Q: What are the target and the starting antibody?

A: The target is a DUF5678 domain-containing protein from Cyanobacteriota: MSKTPSPEEGREIVKWLNKNRQLFKKYAHQYVAYNTNGIITHGENLREVIDKADASGEIYIIYLVPGFTGSIVIL

The starting Fv, with heavy (HC) and light (LC) chains each numbered sequentially, is: VH: EVQLQQSGAELVRPGSSVKISCKGSGYNFRYRLDNWVKQRPGQGLEWIGQILAGYWFINYNGKFKGKATLTADKSSSTAYMQLSSLTSEDSAVYFCASADLKGTDVMAFWGQGTSVTVSS VL: DIVLTQSPASLTVSLGQRATISCRASESVNYNGKNYLHWYQQKPGQPPKLLIYRASNLESGIPARFSGSGSRTDFTLTINPVEADDVATYYCQQDAKHSITFGGGTKLEIK

Computed backbone of the complex, before any changes:
């Protein structure tokens, strides 16, 4: 079965990020795998982050953390 | 066998927009990291950005923020790049290049390229 | 961004000889013991073709006369022996960080 969030799940996860941006500041310039339960894992290499996050079995999305003024990609 | 088929050549006016498609087959769309690459005539390769739609992830080269917009459609296994506010500097061949994140995780699969010509 | 500097810009070799192409990164492309540096061949009118990934791994379907070596910041593509079909431009590319960059290319010609 796919671990890809539904459109509604994805929007809720993005809303969680918007309410919790402070938690991501220490991961500037890293990929972060996260969902509404929090940050699952992070790192500088996308494949390694995905491999580690997939091991959790959770539904998640990926955010590349910029500096303080980063933008959220809305699909 | 993985294959990427891009949409055909575009001849467009300055100030307009163009949308290039990249339809893929032969591997799982969930792990398909689609990159876009620009090559002006007689020049090298310039990375535009990448999209991993299944994970709500898009990453742009800062030079192309505001110029390029990346989207994807899972149902058709197609990635798209829209170029806006076209100028003569946008005349180039544009490639989609895909990495399979569960394979080598490298841009191993390339579309044939789409020529965009911006003329007044 | 990590800048990749290729040398030479162009190279002329005889059939059957060795060609060596250098790629130097402005900072290390090594992450967790892996070198995220890749080599591509591009012929006129064609898309780039992957030759070598992660510094030294030969892509499926690529002849064994292509090889890659190096680590961290200094990398080499070797073609030995050079054949007529190898006339092309060669690019290095890195994806160690979030921004992907290419080298400026090295044009290989046969004399």
């Amino acid at each position: 079965m796919s671990k890809t969030p539904s459109p509604e799940e994805g929007r809720e996860i993005v809303k969680w990020l918007n309410k919790n941006r402070q938690l991501f500041k220490k991961y500037a310039h890293q990929y972060v795998a996260y969902n509404t339960n929090g940050i699952i894992t992070h790192g500088e290499n996308l494949r390694e982050v995905i491999d580690k996050a997939d091991a959790s079995g959770e539904i998640y999305i990926i955010y590349l953390v910029p500096g303080f003024t980063g933008s959220i990609v809305i699909l | 066998e993985v294959q990427l088929q891009q949409s055909g050549a575009e001849l467009v006016r300055p100030g307009s927009s163009v949308k290039i498609s990249c339809k893929g087959s032969g591997y799982n769309f969930r792990y398909r990291l689609d990159n876009w690459v620009k090559q002006r005539p007689g020049q090298g390769l310039e990375w535009i950005g990448q999209i991993l739609a299944g994970y709500w992830f898009i990453n742009y080269n800062g030079k192309f923020k505001g110029k390029a917009t990346l989207t994807a459609d899972k149902s058709s296994s197609t990635a798209y790049m829209q170029l806006s506010s076209l100028t003569s500097e946008d005349s180039a061949v544009y490639f989609c290049a895909s990495a399979d994140l569960k394979g080598t995780d490298v841009m191993a699969f390339w579309g044939q390229g789409t020529s965009v010509t911006v003329s007044s | 961004d990590i800048v990749l500097t290729q040398s030479p810009a162009s190279l002329t070799v005889s059939l059957g000889q060795r060609a060596t192409i250098s790629c130097r990164a402005s900072e290390s492309v090594n992450y967790n013991g892996k070198n995220y540096l890749h080599w591509y061949q591009q012929k006129p009118g064609q898309p780039p073709k992957l030759l070598i990934y992660r510094a030294s791994n030969l892509e499926s379907g690529i002849p064994a006369r292509f090889s890659g070596s190096g680590s961290r910041t200094d990398f080499t593509l070797t073609i030995n022996p050079v054949e007529a079909d190898d006339v092309a431009t060669y690019y290095c590319q890195q994806d160690a960080k979030h921004s992907i960059t290419f080298g400026g290319g090295t044009k290989l010609e046969i004399k």

Q: Where do they meet?

A: The site spans the target's N-terminal segment, a helix carrying Leu46, Arg47, Asp51 and Asp54, and strand residues including Tyr31, Ile62 and Leu64. All structures and binding effects here are computed estimates, untested by experiment.

Q: What does HC R30H + Y55E + G103D do?

A: It gives a predicted loss. His30 trades a salt bridge with target Asp54 for a hydrogen bond to Thr4. Glu55 loses tyrosine's packing and backbone hydrogen bond with target Ile62, while Asp103 keeps the backbone bond to Arg47. No single change can be blamed.

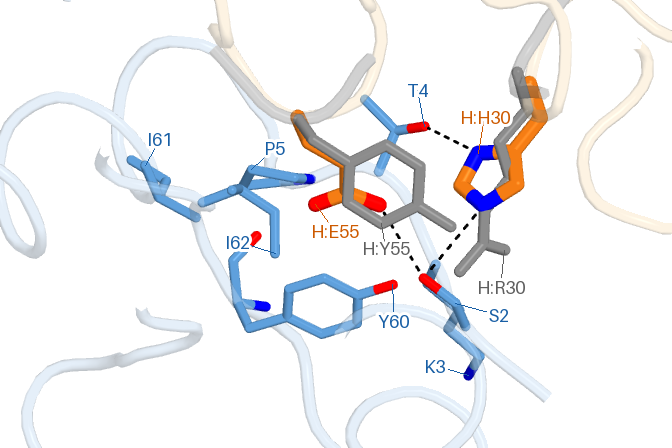
HC Y55E and R30H near target Lys3, Thr4, Tyr60 and Ile62, with old side chains gray, new ones orange and target residues blue. Each close-up shows one of several predicted models, with close polar atoms joined by dashes; only those that persist from model to model count as bonds in the text.

Q: And HC F57S, in CDR-H2?

A: Predicted affinity is about unchanged. Phe57 packs against target Tyr31, Leu46, Ile62 and Leu64; serine keeps only Ile62. New hydrogen bonds elsewhere, including HC Gln50 to target Tyr31, may compensate.

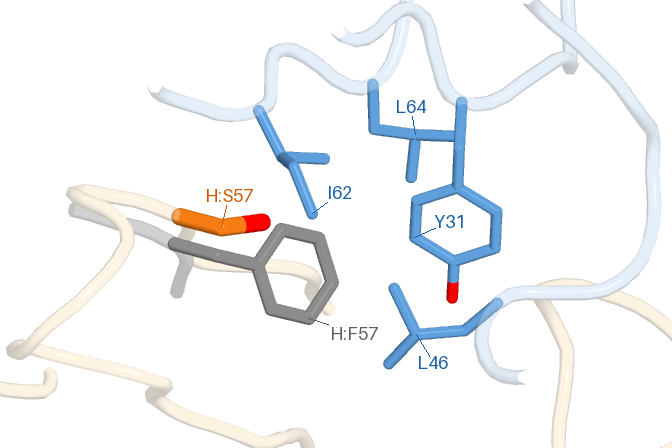
HC F57S beside target Tyr31, Leu46, Ile62 and Leu64.

Q: What about HC L101Y + G103R + LC Y31W?

A: Predicted affinity decreases. HC Tyr101 packs on target Ile50, but HC Arg103 loses the backbone bond to Arg47, and LC Trp31 loses the bond to Glu44's backbone and the packing on Glu48. The new packing apparently cannot offset these losses.

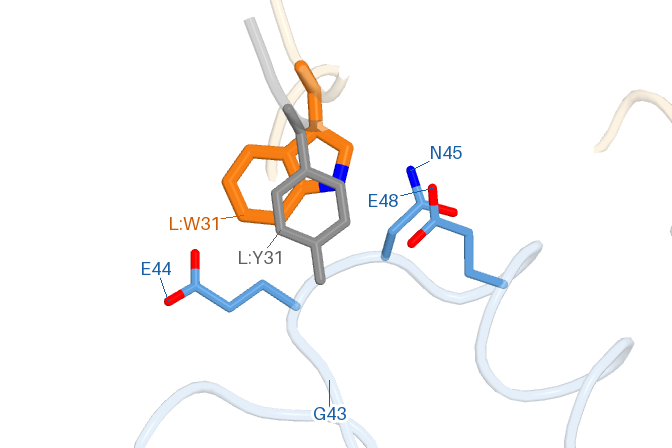
LC Y31W beside target Glu44, Asn45 and Glu48.

Q: How does HC F57W fare?

A: The predicted loss is large, and the complex cannot be modeled reliably. Since serine is tolerated, the hydrophobic patch around target Leu46 and Ile62 may simply lack room for the larger ring.

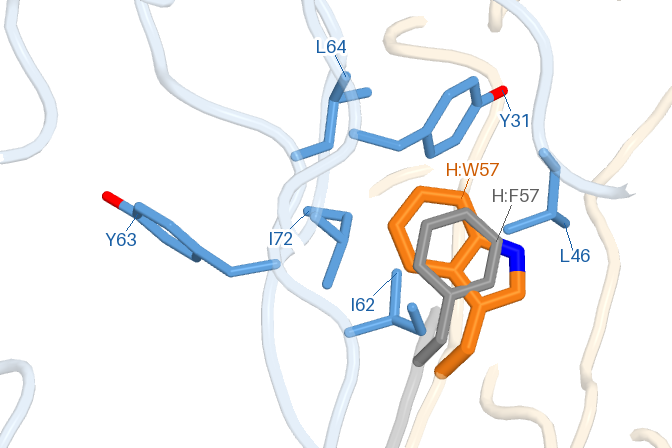
HC F57W with target Tyr31, Leu46, Ile62 and Leu64.

Q: What happens with HC K102R, in CDR-H3?

A: Predicted affinity holds steady. Lysine forms salt bridges with target Asp51 and Asp54, whereas arginine makes no persistent contact, so those bridges may contribute little.

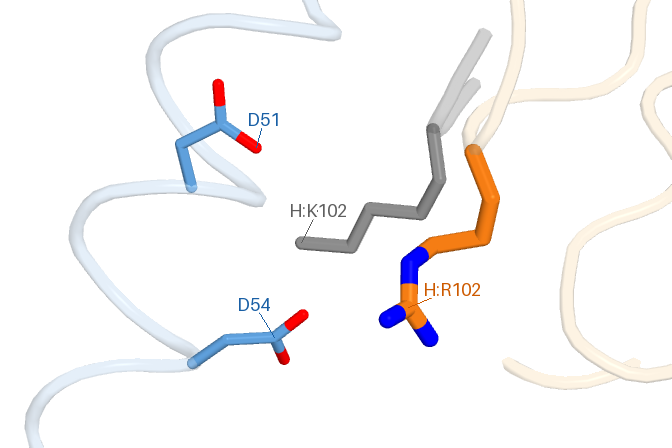
HC K102R near target Asp51 and Asp54.

Q: And HC G54Y?

A: There is no clear predicted change. Glycine only grazes target Thr4 and Pro5; tyrosine packs against Thr4 without evident benefit.

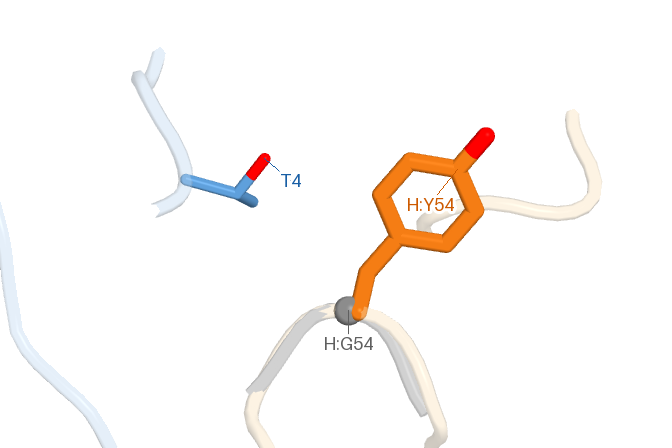
HC G54Y beside target Thr4.

Q: What comes of HC L33M + G103L + LC N32I?

A: Predicted affinity stays level. HC Met33 loosens the packing on target Leu46, HC Leu103 loses the Arg47 backbone bond, and LC Ile32 gives up a faint touch on Glu48. The contacts do not explain why this costs so little.

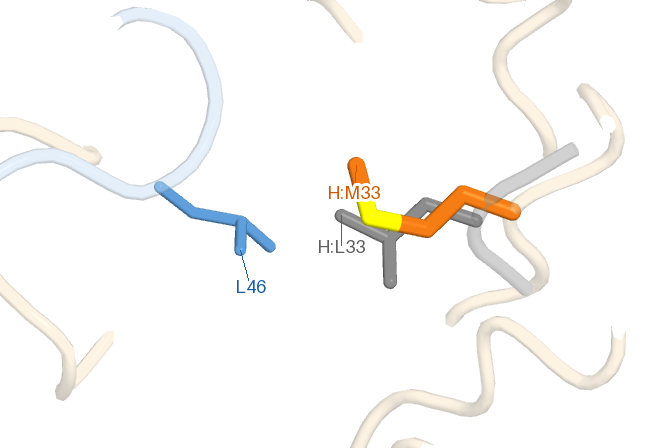
HC L33M beside target Leu46.

Q: And HC L33T + Y55Q + LC Y31W?

A: This variant brings a predicted loss. HC Gln55 preserves the contacts with target Tyr60 and Ile62, but the shorter HC Thr33 leaves Leu46, and LC Trp31 retains only packing on Glu44. Both variants with that tryptophan fall behind, though neither isolates it.

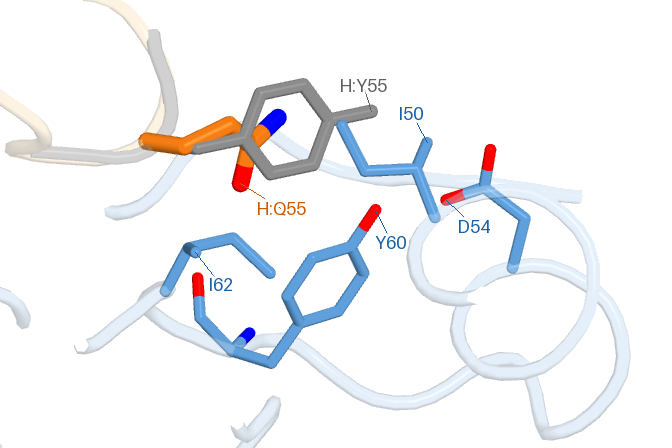
HC Y55Q with target Ile50, Asp54, Tyr60 and Ile62.

Q: What does HC R30L + L33W + LC N32E do?

A: Predicted affinity is essentially the same. HC Leu30 forfeits the salt bridge to target Asp54, HC Trp33 still packs on Leu46, and LC Glu32 gains a salt bridge to Lys52. These effects may cancel.

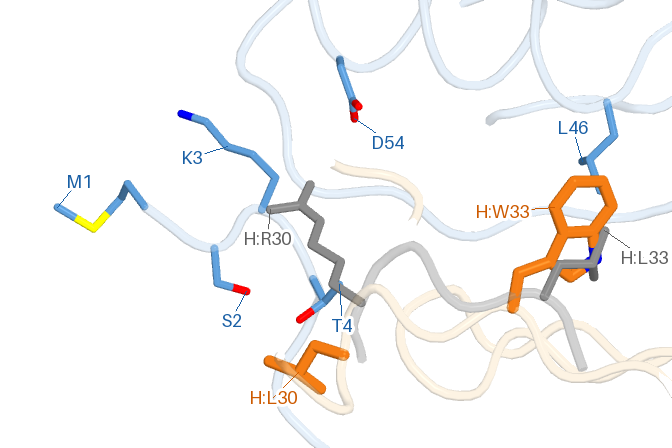
HC R30L and L33W near target Lys3, Leu46 and Asp54.

Q: How about HC W56F + LC Y31H + K97R?

A: Predicted affinity increases, making this the running best, with all three changes carried forward. HC Phe56 keeps target Gly10 and Ile61, exchanging Pro7, Arg11 and Val14 for Pro5, and HC Tyr55 gains packing on Thr4. LC His31 only brushes the Glu44 region, and LC Arg97, like lysine, hardly reaches target Tyr31. The smaller ring may seat CDR-H2 better, but the credit cannot be divided.

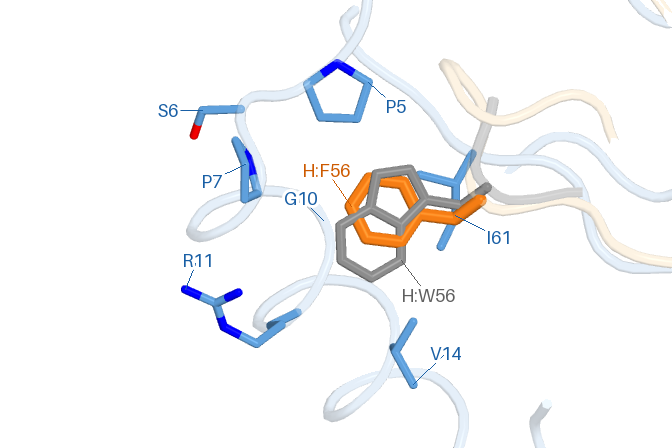
HC W56F among target Pro5, Pro7, Gly10, Arg11, Val14 and Ile61.

Q: On that background, what does HC N59G do?

A: The result is a predicted loss. Asparagine packs on target Leu64, which glycine scarcely reaches. Despite new polar contacts elsewhere, HC Tyr31 also loses its hold on target Ile50 and Asp54, suggesting a wider shift.

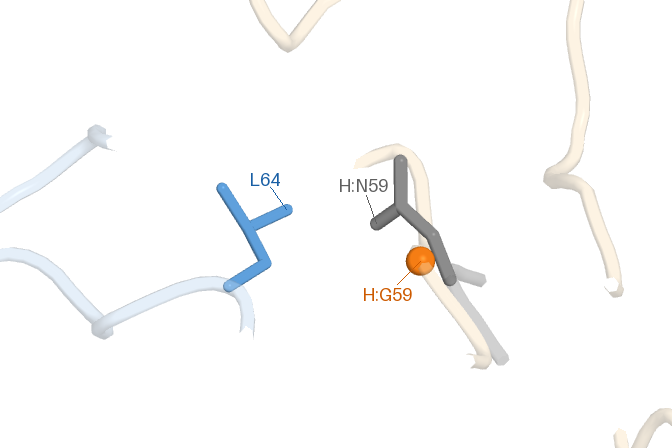
HC N59G beside target Leu64.

Q: And HC G103S?

A: Predicted affinity barely moves. Serine keeps the hydrogen bond to target Arg47, which uses the binder's backbone and needs no side chain.

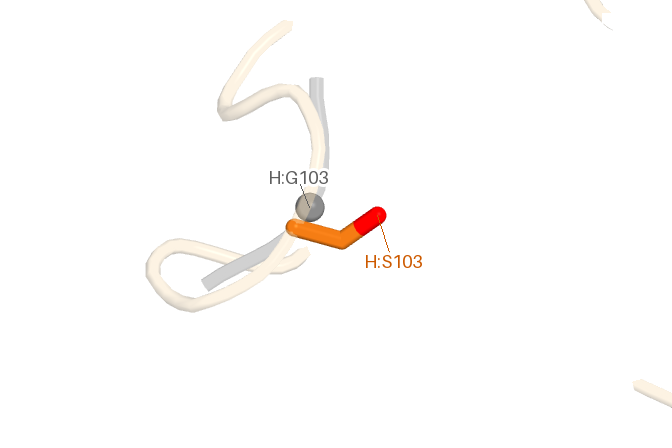
HC G103S, with no target residue close enough to draw.

Q: What about HC G54R + F57K + D105E?

A: Predicted affinity decreases sharply, with no dependable structure to inspect. Lys57 would put a charge where phenylalanine meets target Leu46 and Ile62, a plausible cause, though Arg54 near Thr4 or Glu105 near Arg47 could contribute.

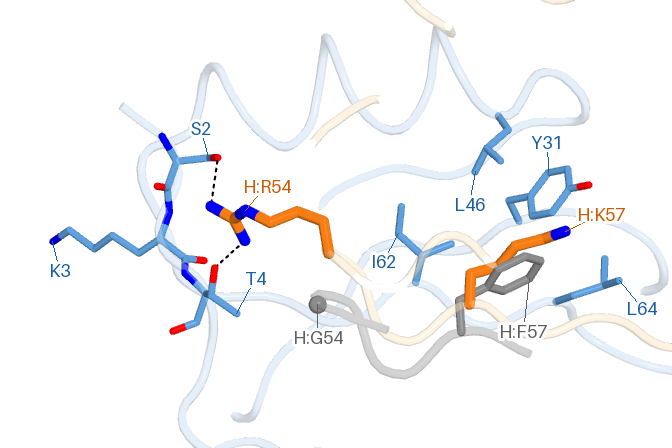
HC F57K and G54R near target Thr4, Tyr31, Leu46 and Ile62.

Q: How does HC N59M fare?

A: It shows a predicted loss. Methionine, though hydrophobic, makes only marginal contact with target Leu64, and HC Phe57 slips off Leu46. With the glycine result, this suggests that asparagine's particular fit matters.

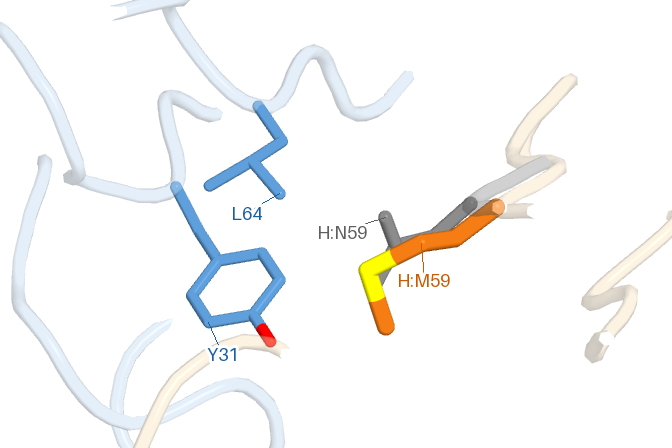
HC N59M near target Tyr31 and Leu64.

Q: And HC Q50L + G54H + LC Y36N?

A: Predicted affinity decreases. HC His54 packs on target Thr4, while HC Arg30 and Tyr55 lose that contact, perhaps displaced. HC Leu50 and LC Asn36 give up light contacts with target Tyr31 and Asn45, respectively, so the cause is uncertain.

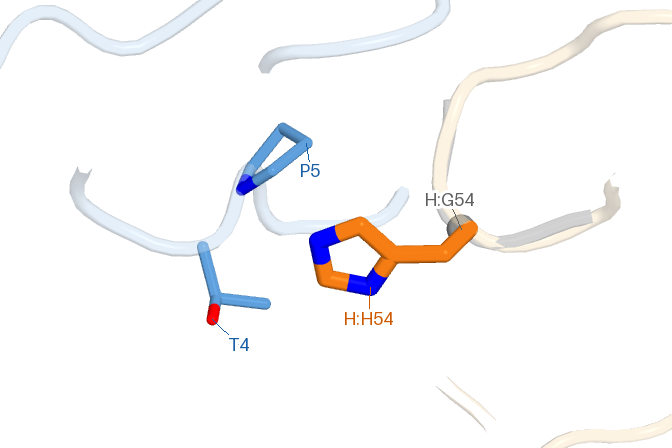
HC G54H beside target Thr4 and Pro5.

Q: What happens with HC L52K?

A: A large predicted loss follows, and the model finds no trustworthy arrangement. Leucine only skims target Ile50, but lysine may be burying an unpaired charge beside this hydrophobic surface.

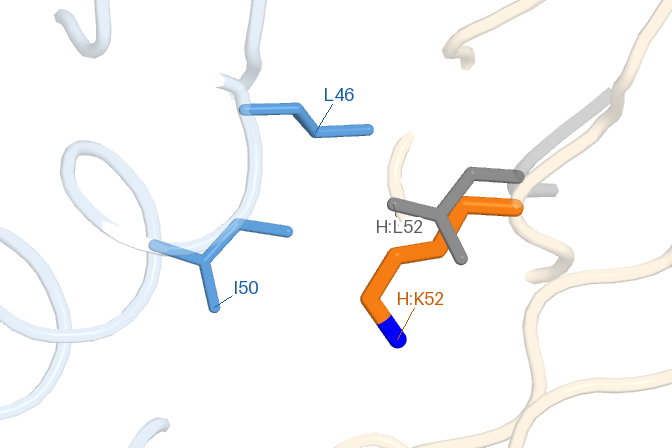
HC L52K near target Leu46 and Ile50.

Q: And HC L101F?

A: Predicted affinity decreases steeply. Phenylalanine keeps leucine's packing on target Leu46 and backbone bond to Arg47, and adds packing on Arg47 and Ile50. However, HC Tyr31 loses target Ile50 and Asp54, so the ring may crowd out a useful neighbor.

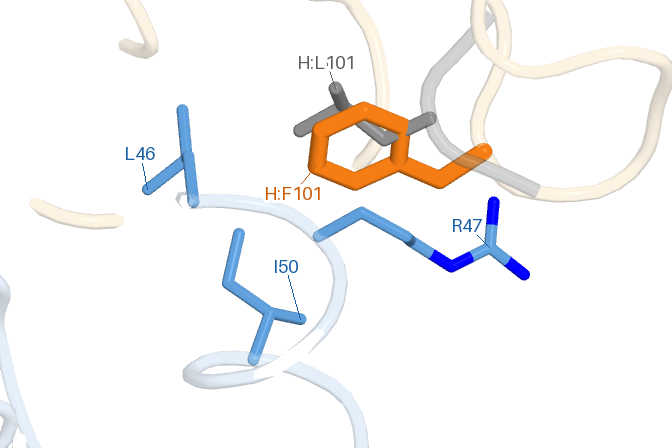
HC L101F against target Leu46, Arg47 and Ile50.

Q: What does HC G54S do?

A: It delivers a predicted gain and becomes the running best. Serine packs on target Thr4, which glycine only grazes, and HC framework residue Lys74 gains a hydrogen bond to Thr4. Tyrosine and histidine also reach Thr4 in variants with no predicted gain, so serine's small size may be what helps.

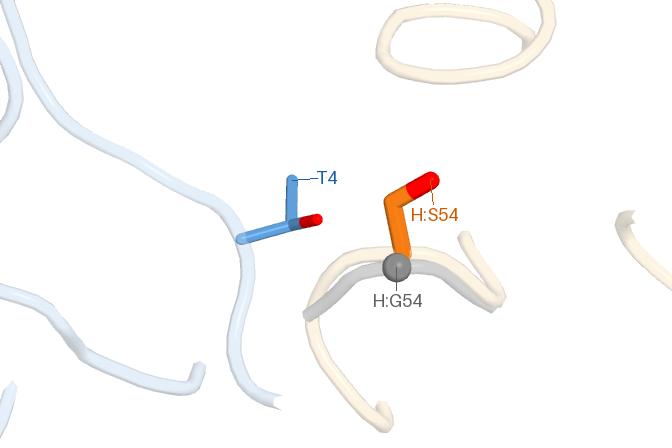
HC G54S beside target Thr4.

Q: Which design is best overall?

A: The one carrying HC G54S + W56F + LC Y31H + K97R. Its predicted gain over the start is large, and its interface is modeled with confidence. Its sequence is: VH: EVQLQQSGAELVRPGSSVKISCKGSGYNFRYRLDNWVKQRPGQGLEWIGQILASYFFINYNGKFKGKATLTADKSSSTAYMQLSSLTSEDSAVYFCASADLKGTDVMAFWGQGTSVTVSS VL: DIVLTQSPASLTVSLGQRATISCRASESVNHNGKNYLHWYQQKPGQPPKLLIYRASNLESGIPARFSGSGSRTDFTLTINPVEADDVATYYCQQDARHSITFGGGTKLEIK

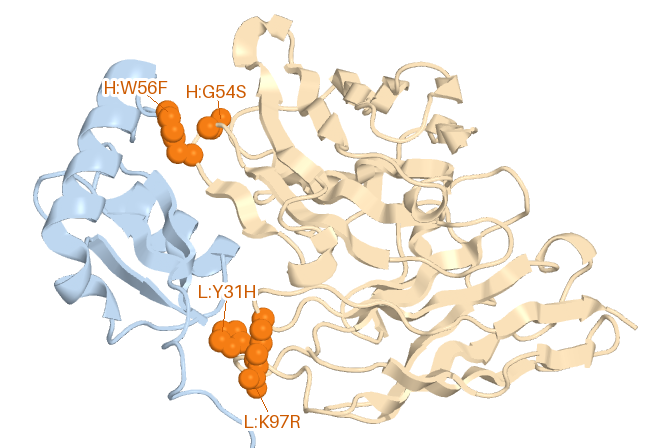
The final complex, with the target pale blue, the binder pale orange and side chains differing from the start as orange spheres.

Q: What does this target want from a binder?

A: The predictions favor a closely fitted CDR-H2: small Ser54 against target Thr4, Tyr55 with a backbone bond to Ile62, Phe56 against Pro5, Gly10 and Ile61, and Asn59 on Leu64. HC position 57 accepts phenylalanine or serine.

Along the target helix, they favor leucine at HC 101 against Leu46, leaving room for HC Tyr31 to reach Ile50 and Asp54. Glycine or serine suits HC 103. Polar residues complete the rim: HC Arg30 pairs with target Asp54, HC Lys102 with Asp51 and Asp54, and LC His31 and Asn32 hydrogen-bond to Glu48, though the salt bridges appear replaceable.

The predictions argue against larger rings at HC 57 and 101, lysine at HC 52 and possibly 57, and glycine or methionine at HC 59. Added contact appears to help only when it leaves neighboring interactions intact.